# Designing a minibinder for Bouquet formation protein 4

The target is Bouquet formation protein 4 from the fission yeast Schizosaccharomyces pombe. Its site combines strands bearing hydrophobic side chains, neighbouring loops and a charged helical surface.

Target sequence: GSTTENEKSRSLPAERNPLYKDDTLDHTPLIPKCRAQVIEFPDGPATFVRLKCTNPESKVPHFLMRMAKDSSISATSMFRSAFPKATQEEEDLEMRWIRDNLNPIEDKRVAGLWVPPADALALAKDYSMTPFINALLEASST

Starting binder, 64 residues: MVTKEDIKKLAKEFNIEIIKLEENDDEDFHILHIKIDGEEIVMPFDGYDEAAKDLKRLVKERKK

Folding the sequences together gives this model.
Amino acid sequence: GSTTENEKSRSLPAERNPLYKDDTLDHTPLIPKCRAQVIEFPDGPATFVRLKCTNPESKVPHFLMRMAKDSSISATSMFRSAFPKATQEEEDLEMRWIRDNLNPIEDKRVAGLWVPPADALALAKDYSMTPFINALLEASST
Amino acid sequence: MVTKEDIKKLAKEFNIEIIKLEENDDEDFHILHIKIDGEEIVMPFDGYDEAAKDLKRLVKERKK
Repeated sequence: GSTTENEKSRSLPAERNPLYKDDTLDHTPLIPKCRAQVIEFPDGPATFVRLKCTNPESKVPHFLMRMAKDSSISATSMFRSAFPKATQEEEDLEMRWIRDNLNPIEDKRVAGLWVPPADALALAKDYSMTPFINALLEASST
Repeated sequence: MVTKEDIKKLAKEFNIEIIKLEENDDEDFHILHIKIDGEEIVMPFDGYDEAAKDLKRLVKERKK
């Protein structure tokens, strides 16, 4: 028999950011590269932790982002960093897959699709971003 | 290549109010604060092409 419908319906973009070559890299050197930033929301300030991930070929940076309070991570930012040449249609398909198969956090105050840490780590394995997400989760928010 | 002026034009086209744009070119990390249908939304982004994608998605989601 086939796998679950969700596993069968998922197709990731062909071209991956070459920064994400080796999923077994030690994440420890990445931790001090994370930066905390206070952002003003309509209902008060909130702290984000961000990690700048620069494509070594294109030199284009992409930020990975974590909300400090609940450690939720922007899956939209992860996808855009991992697949910098993805079309809007490819991005929409993956965001739909995440909504259907993972547990995104509903927060209408911020753009993007945010997921709890366990889901971020599952996506990181799929995108070969595990060291970067480990570092982002481990980094101090203060 | 999407520019800041393209974002302003797109927001105007969509009837989205730009409350504030916080640019940090040294870090390549920007934050757009908008208001759409009475709701204030924070939009962190790396480049203006990402901001444009997010604006279009917000409008698409709200036309139901």

All structures and outcomes here are computed predictions that no experiment has checked. Each round makes one or more swaps in the binder's parent sequence, meaning the best design so far.

## Round 1

What do V42→I and R57→L do together?

Result: The design is a poorer predicted binder and is dropped. On the binder's third strand, I42 keeps the backbone hydrogen bonds to target R109 and A111 and adds contact with target I39. On the second helix, L57 loses arginine's salt bridges to target E91 and D92, a plausible cost that this pairing cannot isolate.

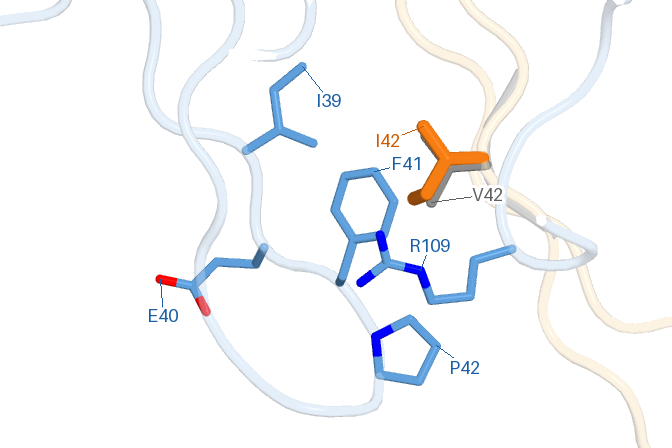
V42→I beside target I39, F41 and R109, with the old side chain gray, the new one orange and target residues blue. Dashes in these pictures mark polar contacts in a single prediction; the text counts only contacts that most of the models share.

## Round 2

Does H33→Y, on the second strand, make a difference?

Result: Predicted binding is about the same, so the parent sequence stays. Histidine rests against target E40, and the larger tyrosine also reaches target I39, to no evident benefit.

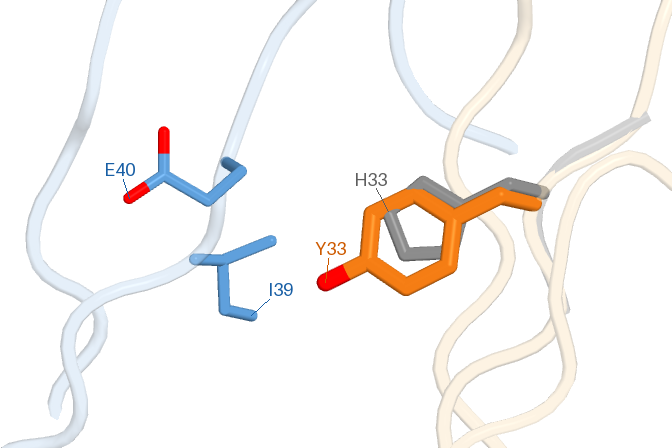
H33→Y with target I39 and E40.

## Round 3

What happens when E40→K reverses a charge on the binder's third strand?

Result: The design is comparable by the score and is not kept. Either side chain lies against target P42, a contact that needs no particular charge. A salt bridge from binder K20 to target E40 disappears.

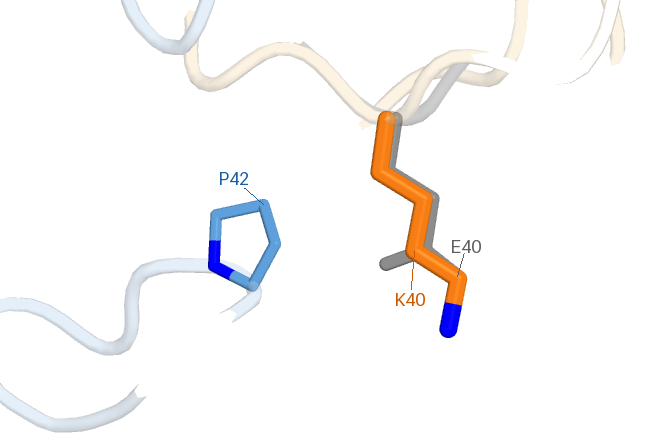
Binder E40→K next to target P42.

## Round 4

How do V42→F, E50→Q and K53→Y fare?

Result: The trio is predicted to diminish binding and is discarded. F42 spreads from target F41 onto I39 and P42. On the second helix, Q50 loses a hydrogen bond to target H62, while Y53 still meets target Q88 and removes a positive charge near target R80. Binder I41 also parts from target V110. No single swap can be blamed.

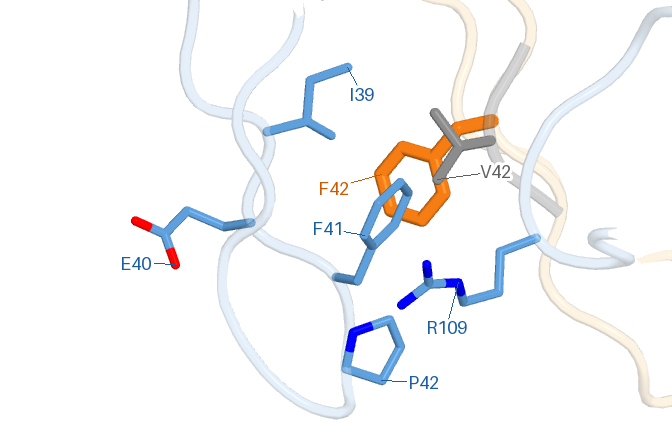
V42→F among target I39, F41, P42 and R109.

## Round 5

What follows from D26→P and E50→D?

Result: This is a better predicted binder and becomes the parent sequence. In a binder loop, P26 forms a backbone hydrogen bond to target K52, which aspartate only grazes. D50 trades the hydrogen bond to target H62 for a salt bridge to target R80, perhaps because the shorter acid places its charge better. Salt bridges around the loop also rearrange, so either swap may contribute.

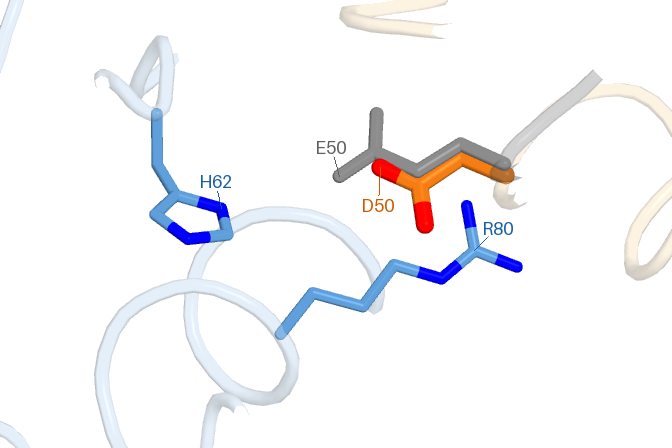
E50→D with target H62 and R80.

## Round 6

What is the effect of H33→Y, F45→Y and R57→H?

Result: The design is predicted to bind far more weakly and is dropped. Y33 gains a hydrogen bond to the backbone of target E40. On the third strand, Y45 loses phenylalanine's faint contact with target M65. H57 exchanges salt bridges to target E91 and D92 for a hydrogen bond to target Q88. Since H33→Y alone is neutral in round 2, the other swaps are likelier causes.

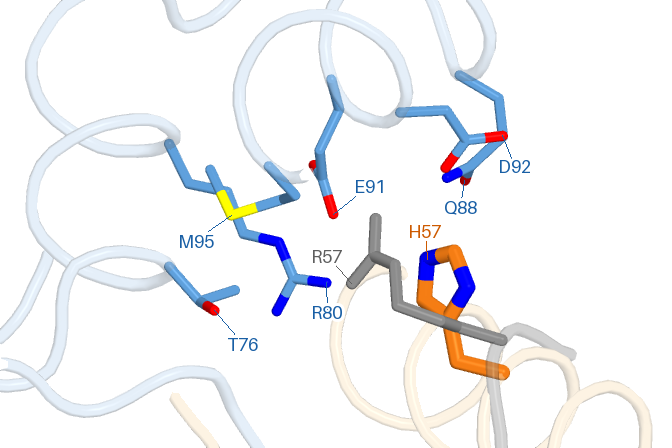
R57→H near target R80, Q88, E91 and D92.

## Round 7

What does D50→Q do alone?

Result: It is predicted to diminish binding, so D50 stays. Glutamine still touches target R80 but, being uncharged, cannot form the salt bridge. This suggests that the charge pair matters, although binder K53 also loses contact with target Q88.

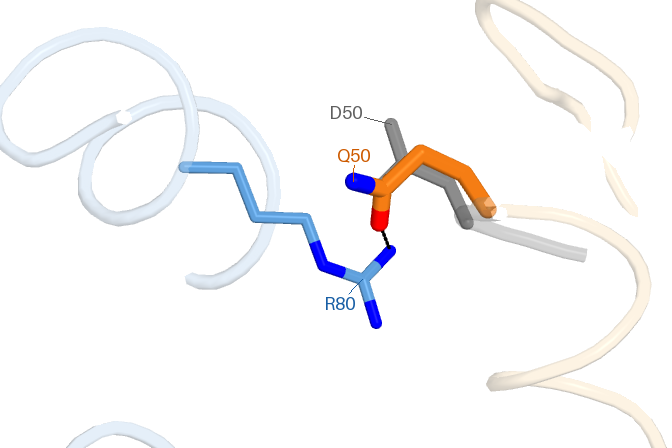
D50→Q beside target R80.

## Round 8

How does the binder respond to V42→K and D50→E?

Result: The variant is inferior by the score and is set aside. K42 adds a hydrogen bond to the backbone of target E40 but brings a charge beside hydrophobic target I39 and F41. E50, though acidic, misses the salt bridge to target R80. Either change could be costly.

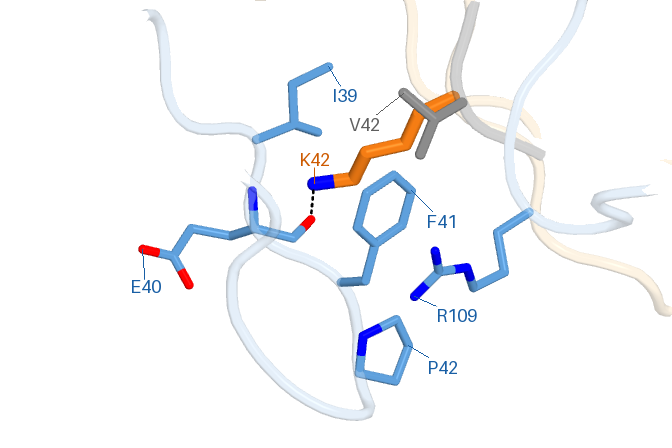
V42→K near target I39, E40 and F41.

## Round 9

What comes of F45→M?

Result: The design is a far poorer predicted binder, and F45 stays. Phenylalanine only brushes target M65 and methionine has no lasting target contact, so direct contacts do not explain the drop. Binder P26 and E27 lose bonds to target K52 and R50, hinting that the ring supports the binder's own shape.

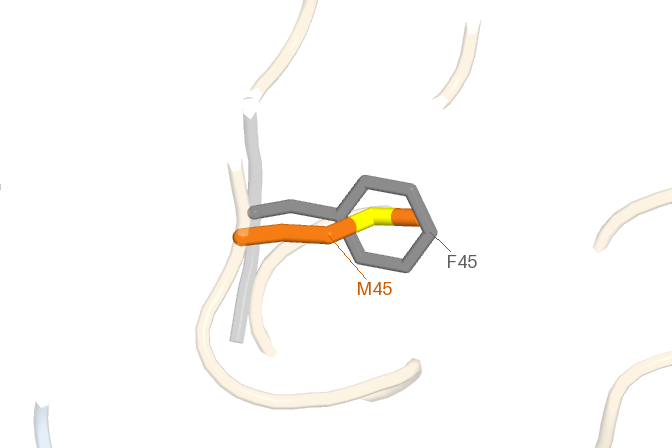
F45→M, with no target residue close enough to draw.

## Round 10

Where do E27→G and R57→K lead?

Result: The pair is predicted to diminish binding greatly and is discarded. G27 keeps its backbone hydrogen bond to target R50 but loses the salt bridge to target K52, and glycine may loosen the loop. K57 preserves the bridges to target E91 and D92, yet binder D50 loses its bridge to target R80. The swaps' effects cannot be separated.

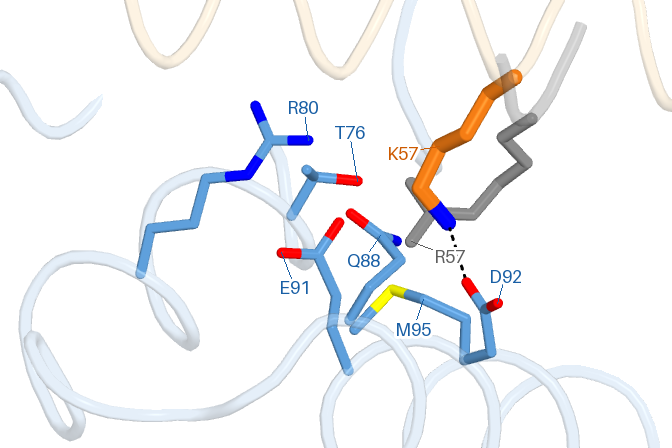
R57→K near target R80, E91 and D92.

## Round 11

Do E40→V and M43→L, both on the binder's third strand, change anything?

Result: Predicted binding is essentially unchanged, and neither is kept. V40 still meets target P42 and L43 still meets target A111, so these nonpolar contacts appear to accept different side chains.

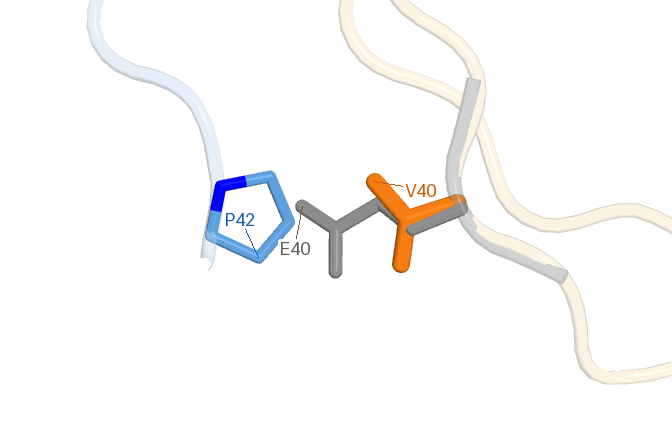
Binder E40→V beside target P42.

## Round 12

What about E27→D, I31→A and V42→I?

Result: The design is about level by the score, leaving the parent sequence in place. D27 retains the bonds to target R50 and K52, and the smaller A31, on the second strand, still reaches target I39. I42 keeps its backbone pairing and adds contact with target P42. Preserving these interactions may explain the tolerance.

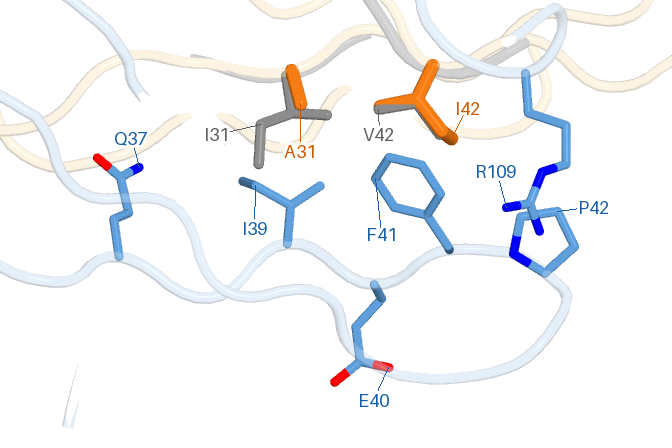
V42→I and I31→A with target Q37, I39, F41 and P42.

## Round 13

How does K53→R compare with the parent sequence?

Result: It is predicted to boost binding and is carried forward. Lysine lies against target R80 and Q88. Arginine instead runs along target T87 and Q88, hydrogen bonds to the backbone of target A86 and forms a salt bridge with target E91. Its broad charged tip can engage several partners at once, which probably explains the gain.

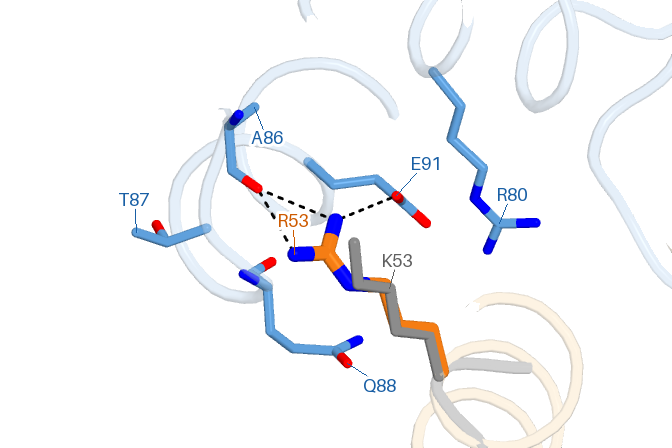
K53→R among target R80, A86, T87, Q88 and E91.

## Round 14

What do D28→S and D54→E bring?

Result: The variant is predicted to bind about as tightly and is not adopted. In the loop, S28 gives up a salt bridge to target R50. On the second helix, E54 keeps its bridge to target R80, reaches target A111 and hydrogen bonds to the backbone of target G112. The losses and gains may cancel.

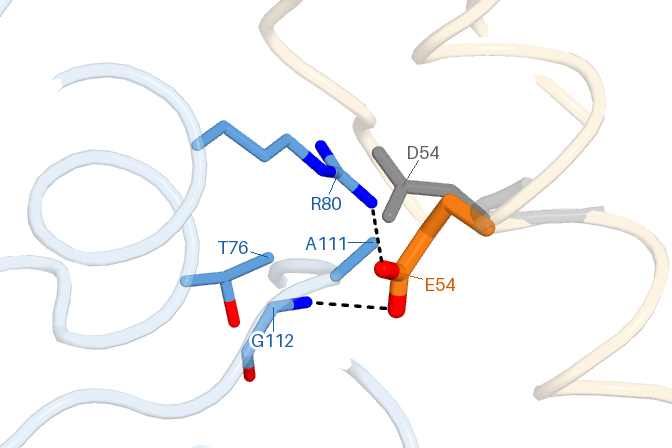
D54→E with target T76, R80, A111 and G112.

## Round 15

What happens when F45→G removes the side chain?

Result: The design is predicted to bind more weakly, so F45 remains. Glycine only skims target F63 and M65. As with methionine, the bonds that binder P26 and E27 make in the parent sequence are disrupted, again suggesting a structural role for phenylalanine.

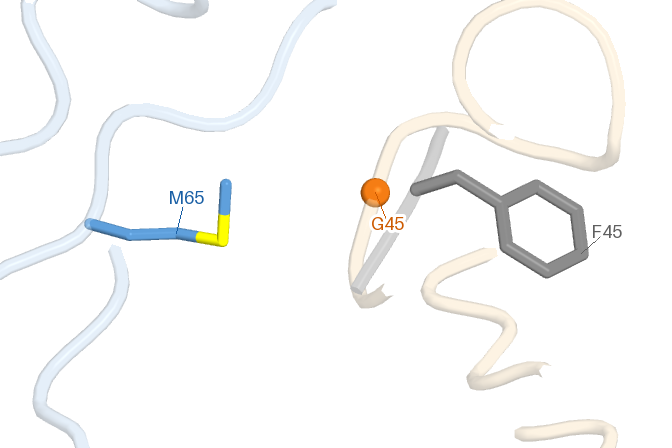
F45→G near target M65.

## Round 16

How do the loop swaps P26→D, D28→E and F29→P play out?

Result: The design is superior by the score and becomes the parent sequence. D26 keeps the backbone hydrogen bond to target K52 and adds contact with target P61. E28 touches target R50 without the former salt bridge. P29 stays against target Q37, F63 and M65 but loses phenylalanine's reach to target I39, F48 and R50. The contacts alone do not explain the gain. Proline may stiffen the loop usefully here, but no swap is tested separately.

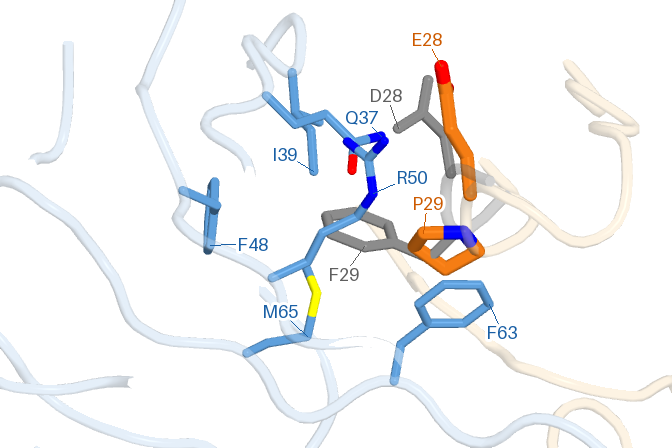
F29→P and D28→E with target Q37, R50, F63 and M65.

## The final design

The overall best is the round 16 design, a far better predicted binder than the start, with a confidently modelled interface. It carries D28→E, F29→P, E50→D and K53→R, while position 26 has returned to aspartate.

Final sequence: MVTKEDIKKLAKEFNIEIIKLEENDDEEPHILHIKIDGEEIVMPFDGYDDAARDLKRLVKERKK

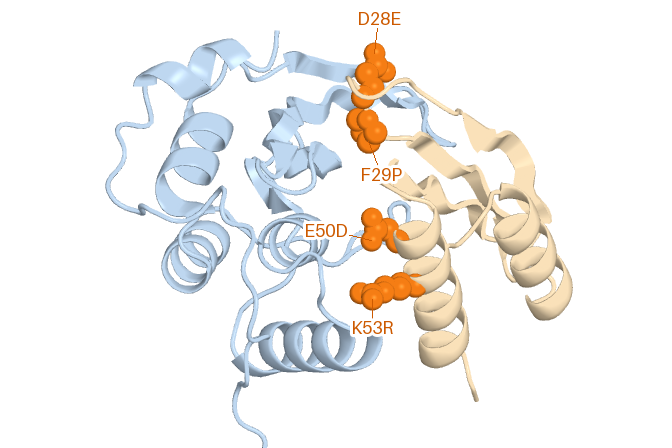
The final complex, with the target pale blue, the binder pale orange and side chains that differ from the start as orange spheres.

## What this target wants from a binder

At the target's helices, the predictions favor complementary charges of suitable length: binder D50 and an acid at 54 facing target R80, binder R53 reaching target A86 and E91, and binder R57 facing target E91 and D92. Single swaps support D50 and R53. Every replacement of R57 occurs in an inferior design, but always alongside other swaps.

On the binder's third strand, they favor valine or possibly isoleucine at 42, lying against target F41 while the backbone pairs with target R109 and A111. In the binder's loop, they favor an acid at 27 for target K52, together with the combination of D26, E28 and P29. Binder positions 31, 33, 40 and 43 appear more tolerant.

The predictions argue against replacing binder F45, despite its slight target contact, and against neutralizing D50. Less certainly, they disfavor glycine at binder position 27 and lysine or phenylalanine at 42. Extra contacts alone do not ensure tighter predicted binding.